# Fitting a minibinder to the exposed strands of an actinomycete protein

An exposed strand poses a double chemical problem: its backbone needs hydrogen-bond partners, while its side chains need neighbours of suitable size and polarity. This site, on a putative polyglutamine synthesis accessory protein from Actinomycetes, has strands that mix valines and leucines with histidines, and charged residues nearby.

Target sequence: MAYLPEVSAATAGALAERIAGTVRPADLVVVSVHWGSNWGHEVPDEHVEFAHALVDAGVHVVHGHSSHHPRPVERYRGRLILYGCGDLIDDYEGIGGQETYRPELRLLHLPTLDAATGELRRLRLVPVRMRRMRLQPATPAEAGWLADLLDALGRPSGTRFIRTPEGVLTLR

Starting minibinder, 76 residues: MRVGVFVFRFRPEDEDVVRDNDDDAVLLRAVRDDDTVTLAQAFIASRRNRRAENFDELIDERLREFRREVDEDRRR

All structures and outcomes here come from computation, and none from experiment. Each mutant carries one or two swaps in the binder and is compared with the parent, the best design so far.

## The first strand and its surroundings

F8V shrinks binder Phe8, which touches target Ser32 and pairs its backbone with target Val30. The modelled interaction is about the same, and the parent stays. Valine loses the serine contact but keeps the backbone bond, suggesting that the ring adds little.

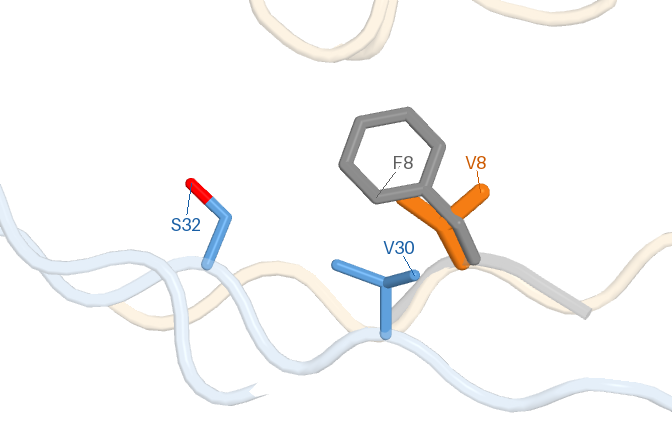
F8V beside target Val30 and Ser32, with the old side chain gray, the new one orange and target residues blue. Dashes in these pictures mark polar contacts in a single prediction; a bond that most other predictions lack is treated as absent in the text.

V26A+I59M changes Val26, on the binder's third strand against target His65, and Ile59, on its helix against target Leu108. The modelled interaction becomes far weaker. The mutant cannot be placed reliably on the target, so contacts cannot show which swap is responsible.

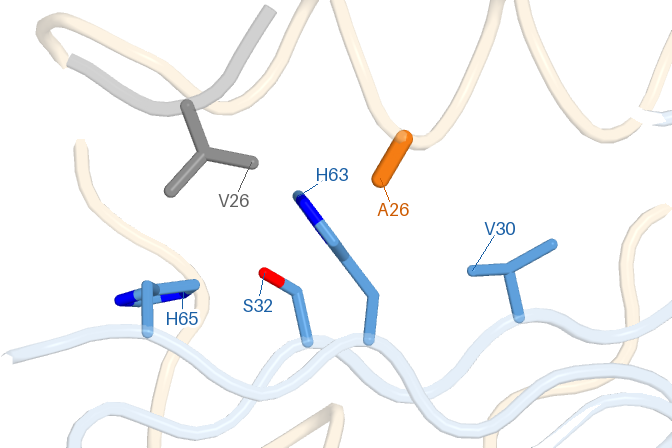
V26A, laid onto the parent's pose, near target Val30, Ser32, His63 and His65.

In V7E+R74D, acids replace binder Val7, which rests on target Ile19, and Arg74, a helix residue without a lasting partner. Little changes in the modelled interaction, and neither swap is kept. Glu7 forms a salt bridge with target Arg18, perhaps offsetting the loss of the Ile19 contact and of binder Glu13's bridge to target Arg24.

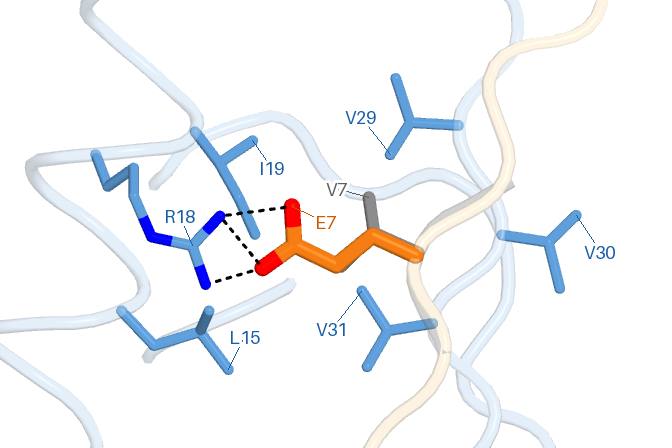
V7E among target Leu15, Arg18 and Ile19.

P12A+E13A trims the following binder loop, where Pro12 touches target Ala26 and Glu13 pairs with target Arg24. The modelled interaction holds level, so the parent remains. Neither alanine keeps a steady contact, which suggests that the original contacts are dispensable.

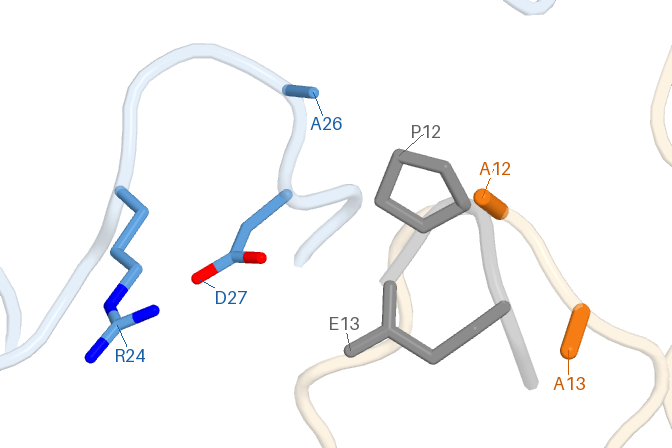
P12A+E13A near target Arg24, Ala26 and Asp27.

## Across the first and fourth strands

R9K+Q41I alters binder Arg9, which hydrogen-bonds to target Thr22 and touches Val23, and fourth-strand Gln41, which lies against target His63 and Pro111. The modelled interaction gets stronger, and this mutant becomes the parent. Both new residues keep the old partners, including the backbone bond from position 41 to target His109. Isoleucine may suit a partly nonpolar strand position better, but neither swap is tested alone.

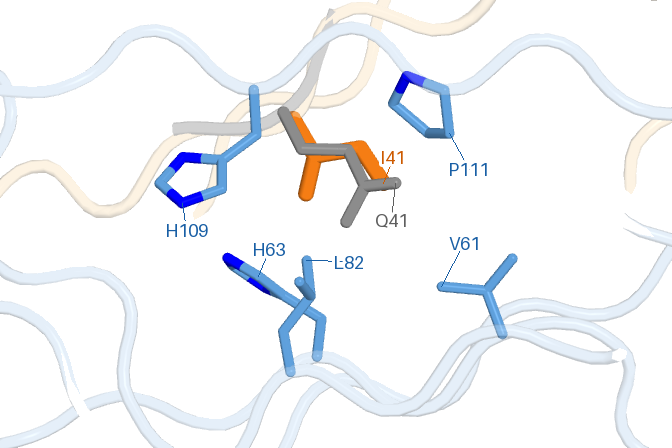
Q41I among target Val61, His63, Leu82, His109 and Pro111.

V7I+I41W enlarges binder Val7, next to target Ile19, and Ile41, next to target His63 and Pro111. The result is a weaker modelled interaction. Ile7 keeps its partner, while Trp41 also reaches target Val30, Val61 and Leu82 and hydrogen-bonds to His63. However, the binder's helix loses contacts with target Leu110, Val126 and Val168, so the added bulk may disturb the fit elsewhere.

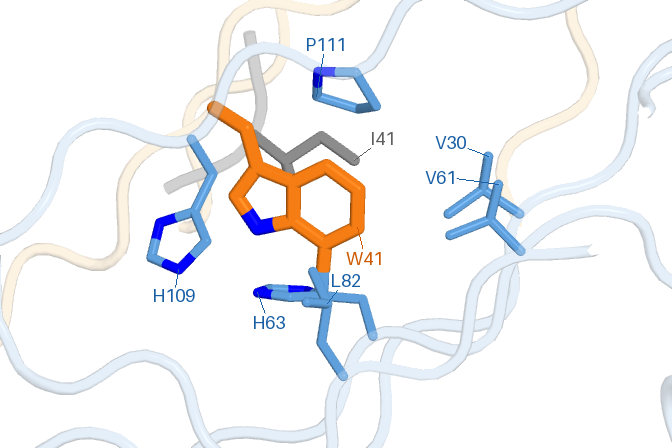
I41W surrounded by target Val30, Val61, His63, Leu82 and Pro111.

## The binder's amino terminus

V3S+G4Y replaces binder Val3, which touches target Glu6 and Val7, and Gly4, which offers only a backbone bond to target His34. This strengthens the modelled interaction, and both swaps are carried forward. Ser3 settles against target Leu4, while Tyr4 meets target Met1, Tyr3, His34 and His65 and adds a hydrogen bond to His34. The ring plausibly fills space that glycine leaves empty, though serine may contribute too.

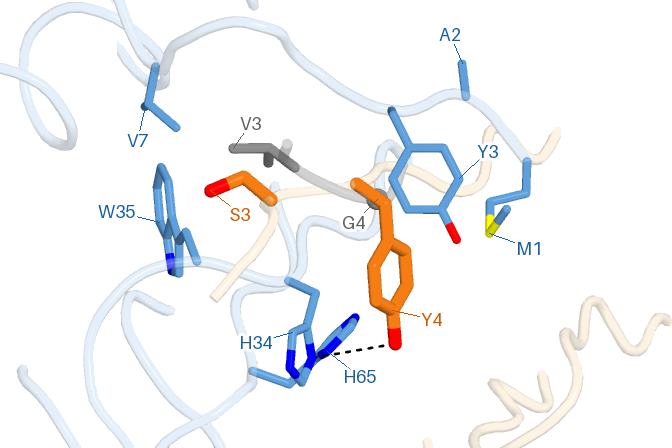
V3S+G4Y with target Met1, Tyr3, Val7, His34 and His65.

S3L puts a larger, nonpolar residue in place of binder Ser3, beside target Leu4. The modelled interaction weakens, and serine stays. Leucine keeps the backbone bond to Leu4 and adds target Glu6, Val7 and Trp35 as neighbours, so the contacts do not explain the decline.

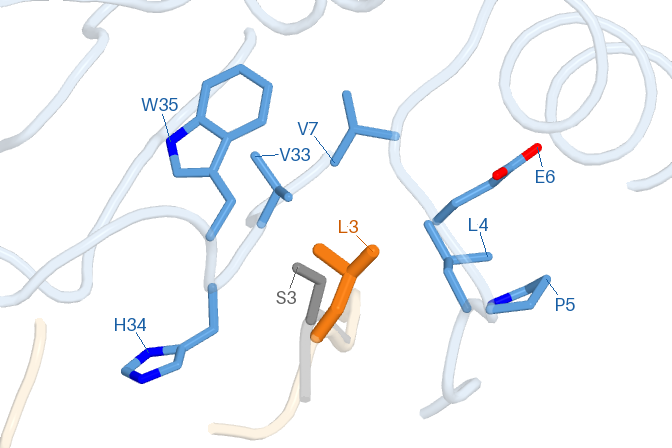
S3L near target Leu4, Glu6, Val7 and Trp35.

## The binder's loops

A45G removes the methyl group of binder Ala45, which touches target Asp90 and makes backbone bonds to target Ile89 and Asp91. The modelled interaction is essentially unchanged, and alanine is retained. Glycine keeps only the Ile89 bond, but binder Ser46 now meets Asp90 and may compensate.

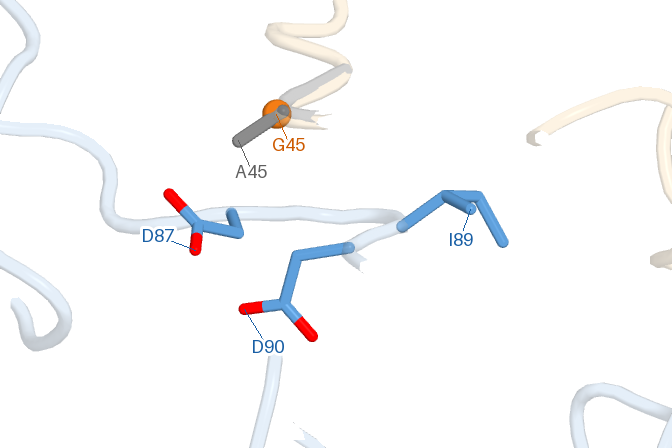
A45G beside target Asp87, Ile89 and Asp90.

A52R+E53K makes two binder residues positive: Ala52, nestled against target Met130, Arg134 and Leu135, and Glu53, which has a salt bridge to Arg134 and a backbone bond to target Met133. The modelled interaction gets weaker. Neither new residue holds on to the target, and repulsion from Arg134 is a likely cause.

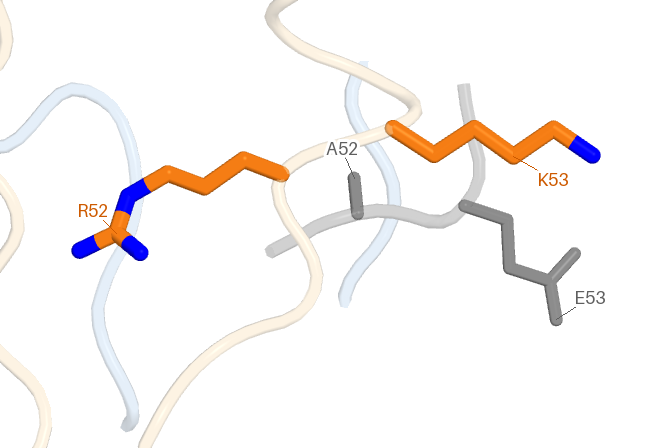
A52R+E53K, with the parent laid onto the mutant's pose and no target residue close enough to draw.

R2N shortens and neutralises binder Arg2, which leans on target Tyr3. This mutant has a weaker modelled interaction than the parent. Asparagine still touches the tyrosine, but more distant contacts disappear, including binder Ile41 with target Pro111. Arginine's long, cationic side chain may suit the aromatic ring better.

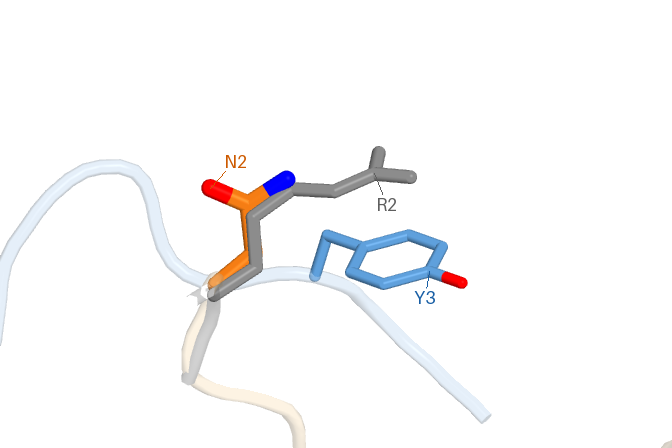
R2N next to target Tyr3.

R51M removes the charge of binder Arg51, which only grazes target Ile89 and Met133. The modelled interaction stays about level, and the swap is dropped. Methionine is just as loosely engaged, consistent with a peripheral position.

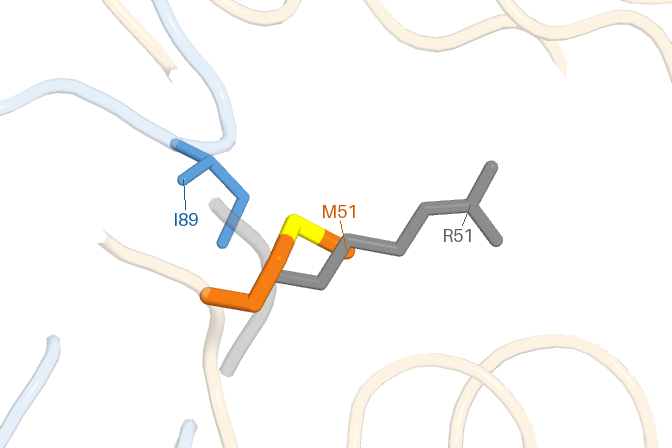
R51M near target Ile89.

N21V+A52Y changes binder Asn21, in contact with target Met1, and Ala52, against target Met130, Arg134 and Leu135. The pair weakens the modelled interaction. Val21 scarcely reaches the target, while Tyr52 trades Arg134 and Leu135 for target Ile89, Met133 and a hydrogen bond to the Asp90 backbone. Position 52 may prefer a small residue, although both larger replacements come with a second swap.

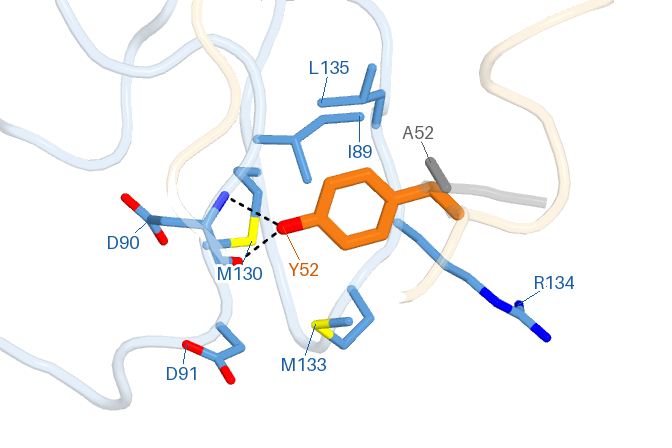
A52Y among target Ile89, Asp90, Met130, Met133, Arg134 and Leu135.

## The fourth strand and the helix

A40S+L63V alters binder Ala40 on the strand and Leu63 on the helix, both touching target Leu110. The modelled interaction comes out weaker. Ser40 only brushes the target and Val63 has no steady partner, so the likely cost is lost nonpolar cover over Leu110.

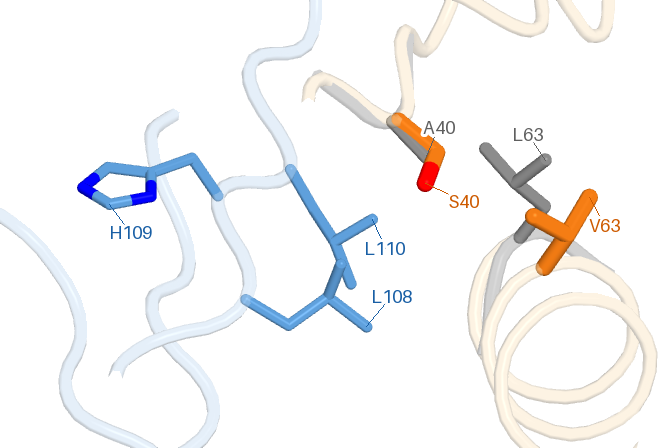
A40S+L63V facing target Leu108, His109 and Leu110.

F43T takes the ring from binder Phe43, which contacts target His34, His65 and Asp87 and pairs its backbone with target Leu88. The modelled interaction grows stronger, making this mutant the parent. Threonine keeps His65 and Leu88 and adds a backbone bond to target Ile89, although binder Tyr4 loses its extra hydrogen bond to His34. A small, branched side chain may let the backbones pair more closely.

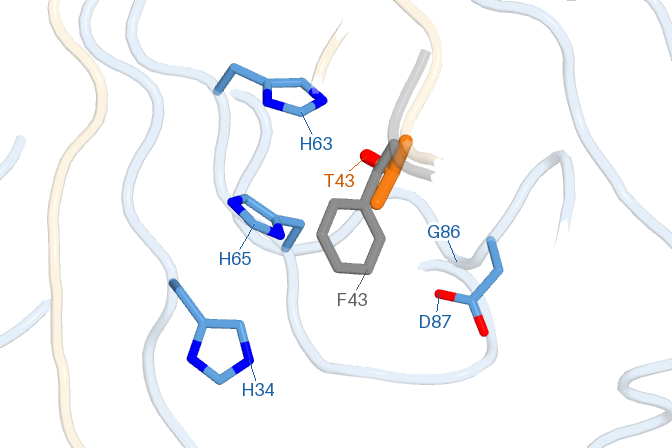
F43T beside target His34, His63, His65 and Asp87.

## The nonpolar patch beside the first strand

V5A+V26L changes binder Val5, set among target Ala2, Leu4, Leu15, Val31 and Val33, and binder Val26, against target Ser32, His63 and His65. The modelled interaction is far weaker. Ala5 keeps only Val33 and its backbone bond to Ala2, while Leu26 makes just glancing contact. Both mutants that replace Val26 fare very poorly, hinting at a tight size requirement, though neither isolates it.

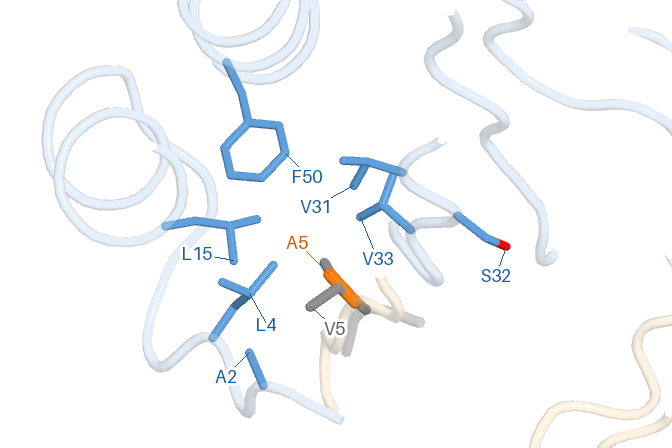
V5A with target Ala2, Leu4, Leu15, Val31 and Val33.

V5A+F66E combines the same trimming of Val5 with an acid at binder Phe66, a helix residue covering target Leu110, Arg124, Val126 and Val168. Here the modelled interaction gets weaker. Glu66 forms salt bridges with target Arg122 and Arg124 but leaves both valines, and Ala5 again sheds most of its neighbours. The charge pairs apparently cannot repay the lost packing.

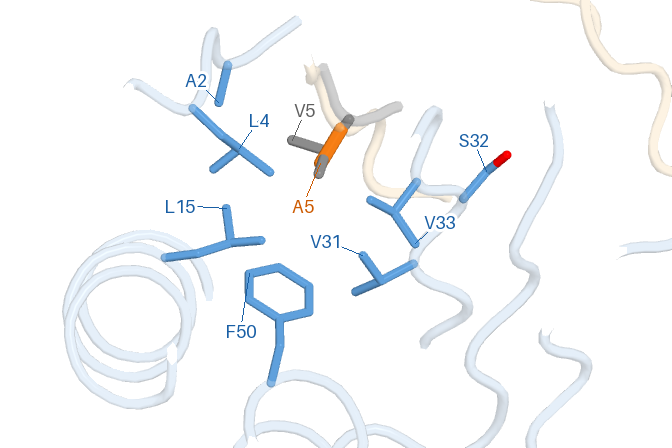
V5A in this mutant, near target Leu4, Leu15, Val31 and Val33.

V5Y+I44Y places tyrosines at binder Val5, in that same patch, and fourth-strand Ile44, against target Ile89. The modelled interaction is about equal to that of the parent, which stays. Tyr44 keeps its partner, and Tyr5 retains most of the patch while hydrogen-bonding to target Arg18, so both positions seem to have room for a ring.

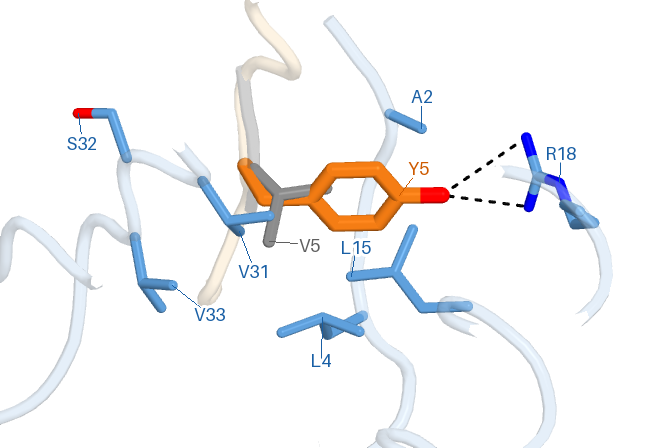
V5Y among target Leu4, Leu15, Arg18 and Val33.

## The whole interface

The best design carries V3S+G4Y+R9K+Q41I+F43T, and its modelled interaction is far stronger than that of the starting design.

Final sequence: MRSYVFVFKFRPEDEDVVRDNDDDAVLLRAVRDDDTVTLAIATIASRRNRRAENFDELIDERLREFRREVDEDRRR

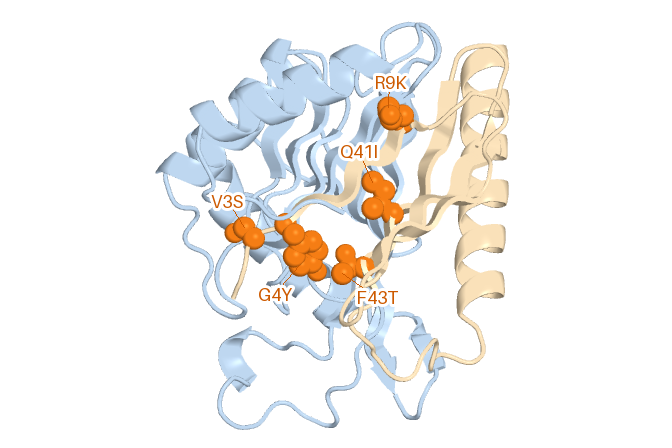
The final complex, with the target pale blue, the binder pale orange and side chains that differ from the start as orange spheres.

The predictions favor a binder that pairs backbones with the target: its first strand along target Leu28 to His34, and its fourth along target His109 to Leu113 and at Leu88 and Ile89. On that framework, the clearest preference is threonine over phenylalanine at binder position 43. Small, polar Ser3 with aromatic Tyr4, and branched Ile41 with Lys9, are favored as pairs.

They also favor keeping binder Arg2 and, on the evidence of paired swaps, valine at 26, a valine-sized or larger side chain at 5, and small Ala52 with acidic Glu53 beside target Arg134. Binder positions 40, 63 and 66 appear best left nonpolar around target Leu110.

The changes to avoid, by these predictions, are leucine at binder position 3 and probably tryptophan at 41, bulk or positive charge at 52 and 53, and trading nonpolar packing for salt bridges. Touching more of the target does not by itself make the modelled interaction stronger.